Q: The target is the bacterial divalent-cation tolerance protein CutA: MTNGGPALVVLVTVPSDAQAVELGQRLVDERLAACVNVVPGITSIFMWEGRREEAAETLLLIKTRREGYPALQQRILELHPYSVPEILALAVVEGSPAYLQWVRDSVPVEGR

The starting antibody Fv is: VH: QVQLQESGPGLVKPSETLSLTCTVSGFDINSYGLHWVRQAPGKGLEWLGVIVSSGIPLYNTPFTSRLTISVDTSKNQFSLKLSSVTAADTAVYYCARESKHGKFHWGQGTLVTVSS VL: EIVLTQSPDFQSVTPKEKVTITCRASQSIDKSLHWYQQKPDQSPKLLIKHASTLESGIPSRFSGSGSGTDFTLTINSLEAEDAATYYCQQVYTRPFTFGQGTKLEIK

Co-folded model of the target and the binder:
Amino acid sequence: MTNGGPALVVLVTVPSDAQAVELGQRLVDERLAACVNVVPGITSIFMWEGRREEAAETLLLIKTRREGYPALQQRILELHPYSVPEILALAVVEGSPAYLQWVRDSVPVEGR
Amino acid sequence: QVQLQESGPGLVKPSETLSLTCTVSGFDINSYGLHWVRQAPGKGLEWLGVIVSSGIPLYNTPFTSRLTISVDTSKNQFSLKLSSVTAADTAVYYCARESKHGKFHWGQGTLVTVSS
Amino acid sequence: EIVLTQSPDFQSVTPKEKVTITCRASQSIDKSLHWYQQKPDQSPKLLIKHASTLESGIPSRFSGSGSGTDFTLTINSLEAEDAATYYCQQVYTRPFTFGQGTKLEIK
Repeated sequence: MTNGGPALVVLVTVPSDAQAVELGQRLVDERLAACVNVVPGITSIFMWEGRREEAAETLLLIKTRREGYPALQQRILELHPYSVPEILALAVVEGSPAYLQWVRDSVPVEGR
Repeated sequence: QVQLQESGPGLVKPSETLSLTCTVSGFDINSYGLHWVRQAPGKGLEWLGVIVSSGIPLYNTPFTSRLTISVDTSKNQFSLKLSSVTAADTAVYYCARESKHGKFHWGQGTLVTVSS
Repeated sequence: EIVLTQSPDFQSVTPKEKVTITCRASQSIDKSLHWYQQKPDQSPKLLIKHASTLESGIPSRFSGSGSGTDFTLTINSLEAEDAATYYCQQVYTRPFTFGQGTKLEIK
């Protein structure tokens, strides 16, 4: 795939495992994602109002196609417990062809 | 310093539209969730809705037909319009900014009375 | 929508006593619950975030506990300035609902 390819891995954090599973289920059911991995037990470390803060969170790894990303992002913003959630898309530069095709087949995009 | 200030008429007639503006400073208005919450006199807090960072409004179910929340980035303002008001809509109205992890920074509140 | 039910609705308390306020959610919200204090003619003030984390600048006599459906705000050794109304709020899913409030008065 040249110029970043059609697949993305989208990183999203949520406060709890239950919320991560619920969000992942919705995204797959609505065909906005091919697969969502739920990675529990992460620690988020950040600066807030001049102090270092730490929070236990859960990470989602969301596999989708680039053409479907705008709809995916909009849906996450609607469903996420935070109004400014962490949503970061990483381009897949290489992957097995069968898996990449499965990702595309799993996320229908209007006219594509 | 983060600041939020509600403004608008303190008196609205029944059946008219209640219109409030929240003027913000100290943050990028497009980078936070922007909420409206109200409190009827002597009663508890009632969440009305939010406009999230992408401009998507999400409303509490009883208000979906009457409530509009919108953002004017050029003025650093977001607004509430509640149509067809009755005496039951008399309340102190608060705007609030939602930061990471669901933490609210509240405005000072403004009383709106619905009366003829 | 998630209903939060606080108990008690009202409590008259003596200074230096321990006060306990409860909040029950109609479904599990994990630890996605905040506690606020509100004094007359003021906006709500955040005390406890995420069920048990004390907000910066809040006296250590305030503490929170609970997870799932049952949550508690505790004030150890009540002070006169703690006379206020207290609200829980869930931030698990929208609409972000509040409990009906608990009013504390000083005897």

A: All structures and binding effects discussed here are computed predictions, not measurements.

Q: With the binder's heavy (HC) and light (LC) chains each numbered sequentially, what does HC K100R in CDR-H3 do?

A: It is predicted to boost binding, and this mutant becomes the template, the design that further swaps build on. The starting Fv cannot be placed reliably on CutA, whereas the mutant can, with HC R100 grazing target W48, Y82 and V84. Arginine's broad, flat tip may suit this aromatic patch, but such light contacts explain little.

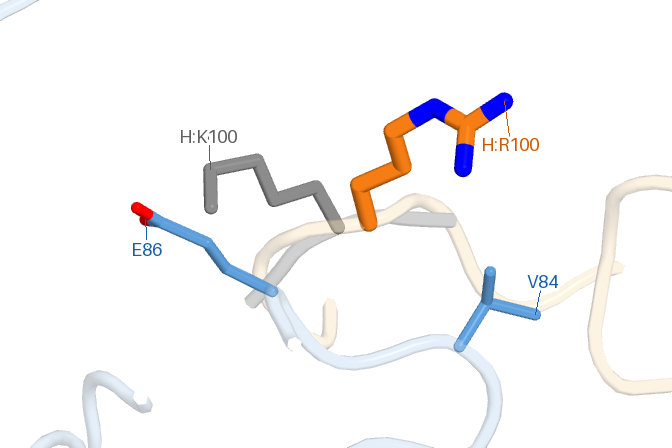
HC K100R is shown with the old side chain in gray, the new one in orange, and target V84 and E86 in blue. In every panel, a dashed line is a polar contact in that particular model; the description keeps to bonds found in a majority of the models.

Q: What about HC I56T in CDR-H2?

A: Predicted binding is about the same, so the template stays. The isoleucine has no consistent contact here, and threonine only brushes target Q74. Elsewhere, HC H101 settles against target Y82 and LC S56 gains a hydrogen bond to target R51, without a net benefit.

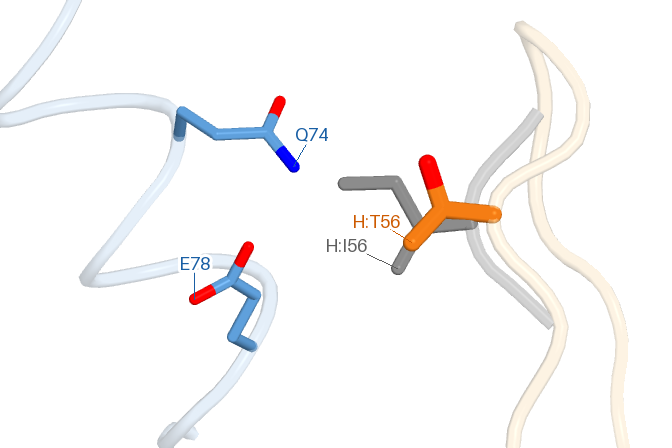
HC I56T is shown with target Q74 and E78.

Q: How does LC R94Y in CDR-L3 fare?

A: It comes out far behind in the prediction and is dropped. The arginine hydrogen-bonds to the backbone of target L77, E78 and H80, while the tyrosine mutant has no dependable placement. Carbonyls exposed at the end of a helix suit a positive side chain with several donors, which probably makes this arginine an anchor.

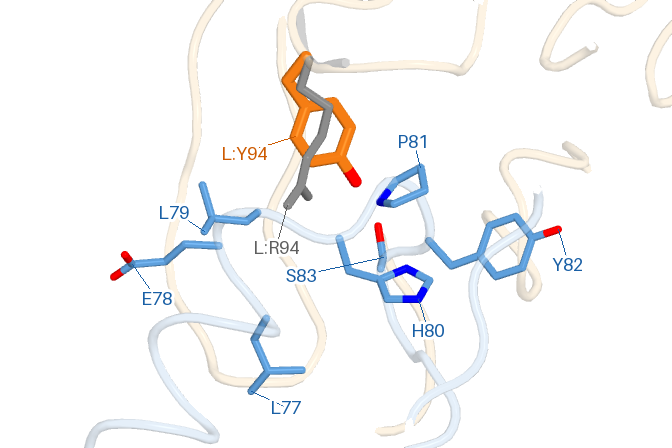
LC R94Y is laid onto the earlier design's pose, beside target residues L77 through S83.

Q: And HC G102Q in CDR-H3?

A: The modelled interface improves greatly, making this the new template. Glycine hardly reaches target Y82, whereas glutamine lies against that ring and hydrogen-bonds to the backbone of target P81. HC H101 also gains packing against target Y82, though LC R94 loses its bond to target L77. The added side chain seems to fill unused space while finding a polar partner.

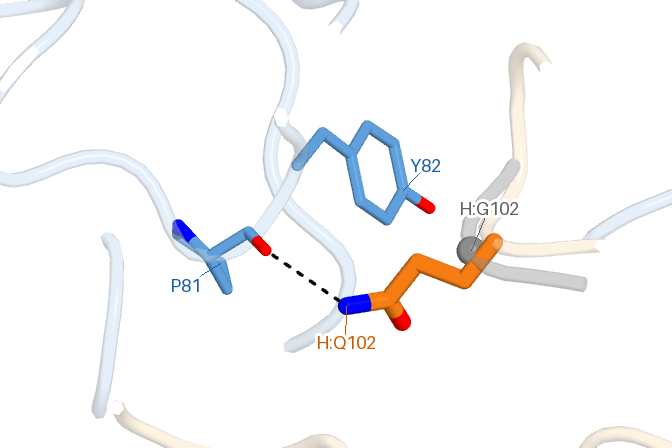
HC G102Q is shown with target P81 and Y82.

Q: What happens next door with HC K103R?

A: The mutant comes out level in the prediction and is not kept. Lysine rests on target W48, and arginine adds packing against target F46 and a salt bridge to target E53. However, LC E55 now sits close to that same glutamate, and their repulsion may offset the gain.

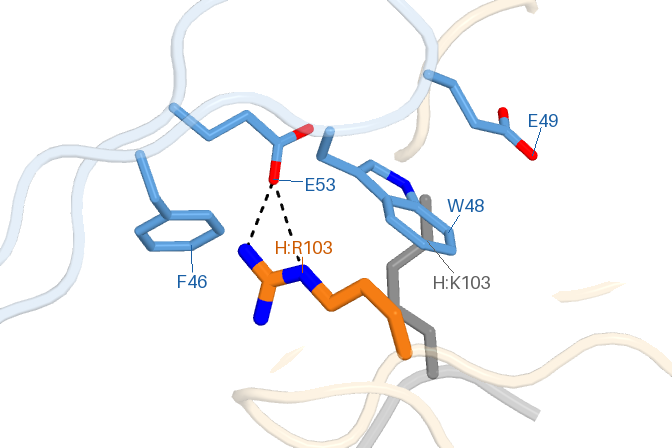
HC K103R is shown with target F46, W48, E49 and E53.

Q: What does HC S53T in CDR-H2 do?

A: It is computed to be roughly neutral, leaving the template as it is. Serine skims target S83, while threonine, with its extra methyl group, packs against target V84. That small nonpolar contact is apparently not enough alone.

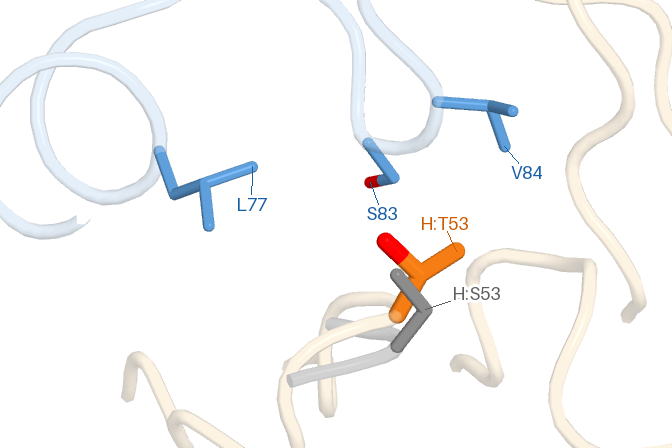
HC S53T is shown with target L77, S83 and V84.

Q: And its neighbor, HC V52F?

A: This swap is predicted to diminish binding, so valine stays. Valine sits against target S83, and phenylalanine reaches target L77 as well. The surroundings rearrange: the HC G33 backbone bonds to target S83, HC R100 forms a salt bridge with target E57, and LC R94 trades its hydrogen bond to target S83 for one to the backbone of target P81. HC I56 also loses the packing it has against target L77 in this template. The ring may be too bulky to fit without displacing its neighbors.

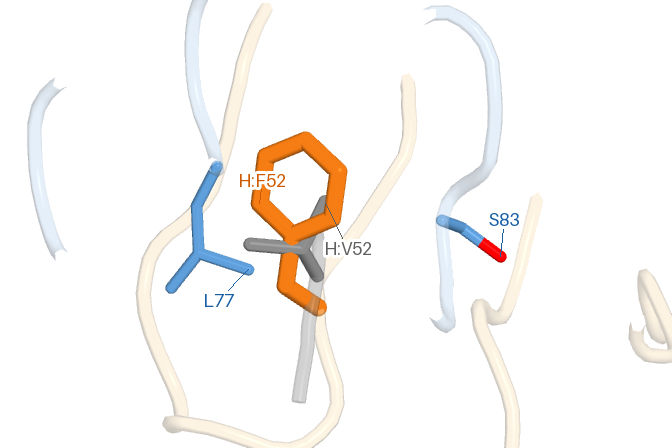
HC V52F is shown with target L77 and S83.

Q: How about LC S56F in CDR-L2?

A: Predicted binding hardly moves, and the template keeps serine. That residue lightly touches target E49 and R51, while phenylalanine leans on target R51. Aromatic rings can pair well with arginine, but this contact brings no evident advantage.

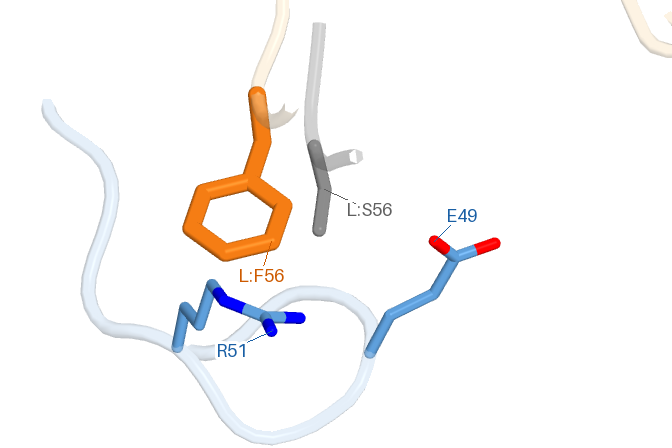
LC S56F is shown with target E49 and R51.

Q: What comes of HC S31N in CDR-H1?

A: It comes out ahead in the prediction and joins the template. Serine and asparagine both merely graze target V84, so the contacts do not explain the gain.

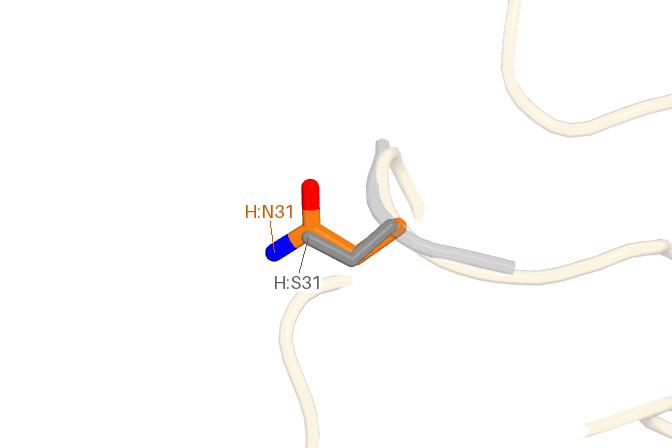
HC S31N is shown with no target residue close enough to be drawn.

Q: What if HC S53T/S54G/K103R are made together?

A: The combination is computed to be favorable, and all three swaps carry forward. HC T53 keeps the hydrogen bonds that serine now makes to the backbone of target S83 and adds packing against target V84. HC G54 gives up most of serine's contact with target L77. HC R103 retains the packing on target W48 and the salt bridge to target E53 that lysine has in this template, and adds target F46.

Glycine might let CDR-H2 settle more comfortably, but no single swap can take the credit. HC S54G is not tested alone, and the other two are individually neutral on an earlier template.

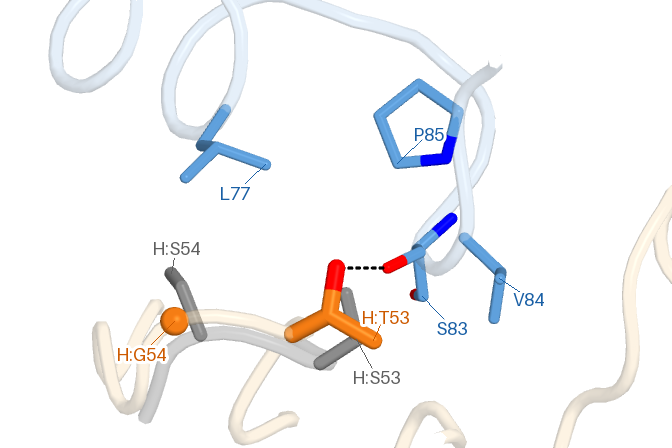
HC S53T/S54G is shown with target L77, S83, V84 and P85.

Q: What is the effect of HC Y32R in CDR-H1?

A: The modelled interface deteriorates, so tyrosine remains. Either residue makes only glancing contact with target V84, but in the mutant HC R100 no longer packs against target Y82. The tyrosine may help position CDR-H3, or the added positive charge may disturb HC R100.

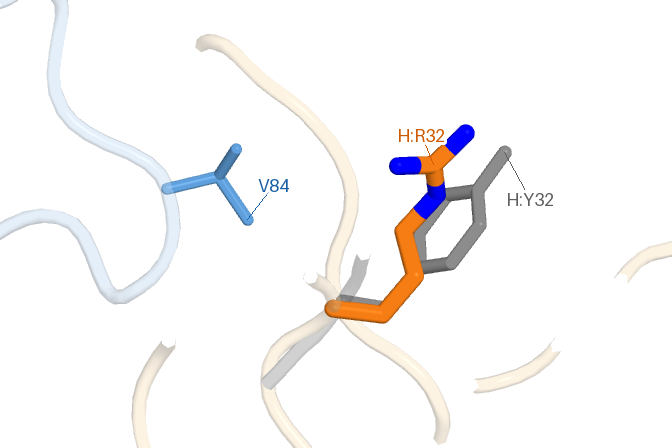
HC Y32R is shown with target V84.

Q: And HC R103L?

A: It is computed to be unfavorable and is set aside. Leucine still meets target W48 but lacks arginine's packing against target F46 and its salt bridge to target E53. Since lysine and arginine perform similarly in their direct comparison, the position appears to prefer a long, positive side chain to a purely hydrophobic one.

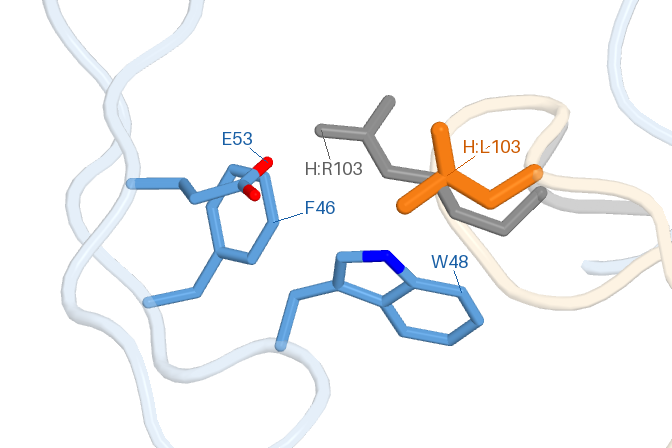
HC R103L is shown with target F46, W48 and E53.

Q: How does the mutant HC R100V/HC H105Y/LC T53Y do?

A: It comes out behind in the prediction, and none of the swaps is kept. In the template, HC R100 packs against target Y82, V84 and E86, hydrogen-bonds to target T13 and the V84 backbone, and forms a salt bridge with target E86. Valine retains only the packing against target V84. HC H101 also loses its hydrogen bond to target E57 and its packing against target Y82.

At the end of CDR-H3, HC Y105 preserves histidine's contact with target W48 and hydrogen bond to target E49, and adds packing against the latter. In CDR-L2, LC Y53 brushes target E54 and A56, where threonine has no stable contact. Losing the arginine is the likeliest cause, though this mutant does not isolate it.

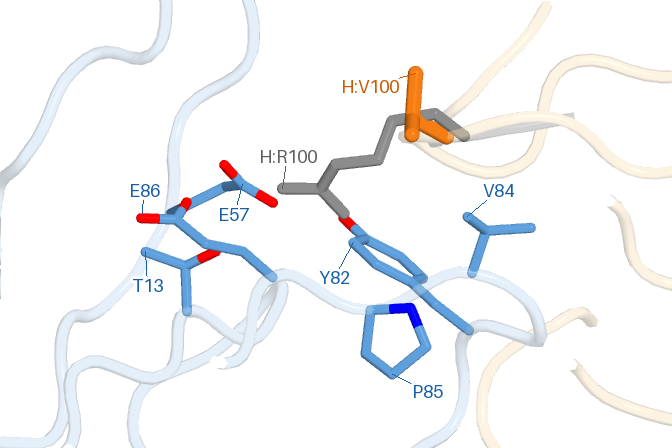
HC R100V is shown with target T13, E57, Y82, V84, P85 and E86.

Q: What does LC R94Y do on the current template?

A: Again it is predicted to diminish binding, though less severely, and arginine stays. Here arginine hydrogen-bonds to target S83 and the backbone of target H80. Tyrosine only skims target E78 and H80 through S83, and a new bond from the HC G33 backbone to target S83 does not make up the difference. The rigid ring seems unable to reproduce arginine's bonding.

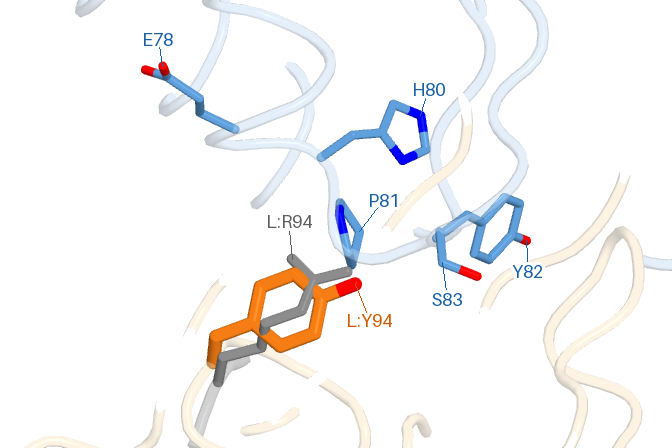
LC R94Y is shown with target E78, H80, P81, Y82 and S83.

Q: What about HC E98G in CDR-H3?

A: The modelled interface deteriorates sharply, so the template is unchanged. Glutamate packs against target S83 and hydrogen-bonds to both its side chain and backbone, while glycine scarcely reaches target S83 and V84. HC R100 also loses its bond to the backbone of target V84 and its packing against target E86, and HC R103 comes away from target F46.

New contacts appear between HC Y32 and target W48, HC H35 and target S83, and HC R97 and target E49, but they do not compensate. This suggests that the glutamate both grips the target and keeps its own loop aligned.

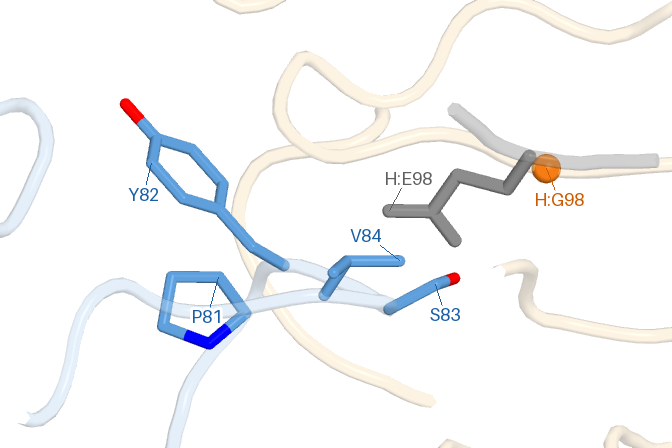
HC E98G is shown with target P81, Y82, S83 and V84.

Q: And HC H35Q/HC I56Y/LC Y92Q?

A: This mutant is computed to be strongly unfavorable and is not adopted. At HC position 35 in CDR-H1, both residues just graze target S83. HC I56 lies along target helix residues Q74, L77 and E78, whereas tyrosine packs only against E78. In CDR-L3, LC Q92 keeps tyrosine's packing and backbone hydrogen bond with target Q19 and adds another bond to it. HC R100 meanwhile loses its bond to the backbone of target V84. Poorer helix packing and that lost bond may contribute, but the effects of the three swaps cannot be separated.

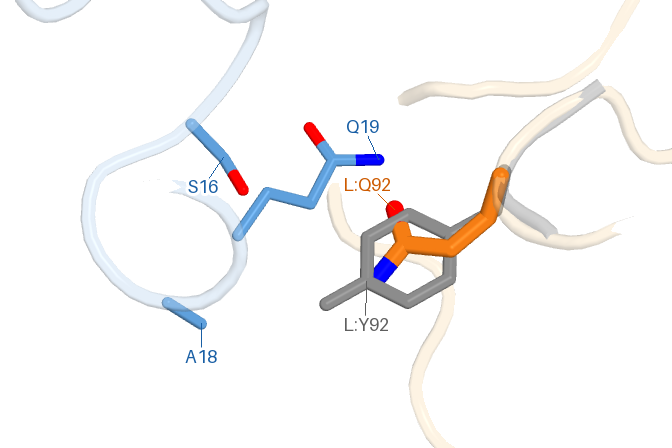
LC Y92Q is shown with target S16, A18 and Q19.

Q: Which design is best overall?

A: The template carrying HC S31N/S53T/S54G/K100R/G102Q/K103R, with LC unchanged, comes out far ahead of the start in the prediction and has a confidently modelled interface. Its sequence is: VH: QVQLQESGPGLVKPSETLSLTCTVSGFDINNYGLHWVRQAPGKGLEWLGVIVTGGIPLYNTPFTSRLTISVDTSKNQFSLKLSSVTAADTAVYYCARESRHQRFHWGQGTLVTVSS VL: EIVLTQSPDFQSVTPKEKVTITCRASQSIDKSLHWYQQKPDQSPKLLIKHASTLESGIPSRFSGSGSGTDFTLTINSLEAEDAATYYCQQVYTRPFTFGQGTKLEIK

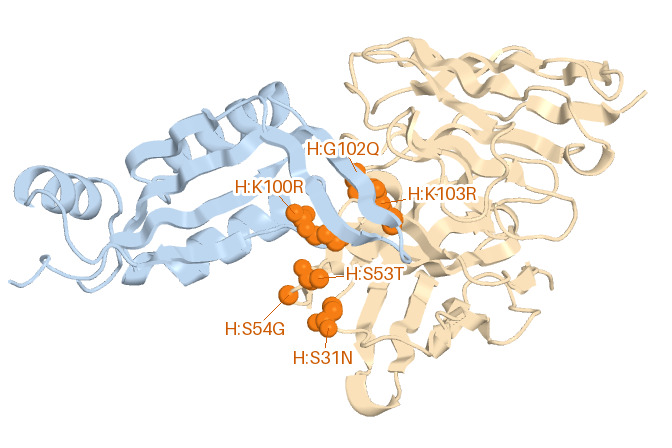
The whole final complex is shown with the target in pale blue, the binder in pale orange, and side chains that differ from the start as orange spheres.

Q: What does this target want from a binder?

A: The predictions favor side chains that hydrogen-bond to the target loop from H80 to E86, especially its backbone. These are glutamate at HC 98, glutamine at HC 102, and arginine at HC 100 and LC 94. Compact HC V52 and T53 fit against target S83 and V84, while HC I56 covers the neighboring helix. At target F46, W48 and E53, the predictions favor a long, positive residue at HC 103 that can both pack and pair charges, with HC H101 and H105 adding ring contacts and hydrogen bonds nearby. Asparagine is favored at HC 31, for reasons the contacts leave unclear.

The predictions argue against replacing the charged anchors with glycine or with hydrophobic or aromatic residues, putting a bulky ring at HC 52, or placing arginine at HC 32. Extra contact alone often leaves predicted binding unchanged, so the favored additions are those that leave the main anchors in place.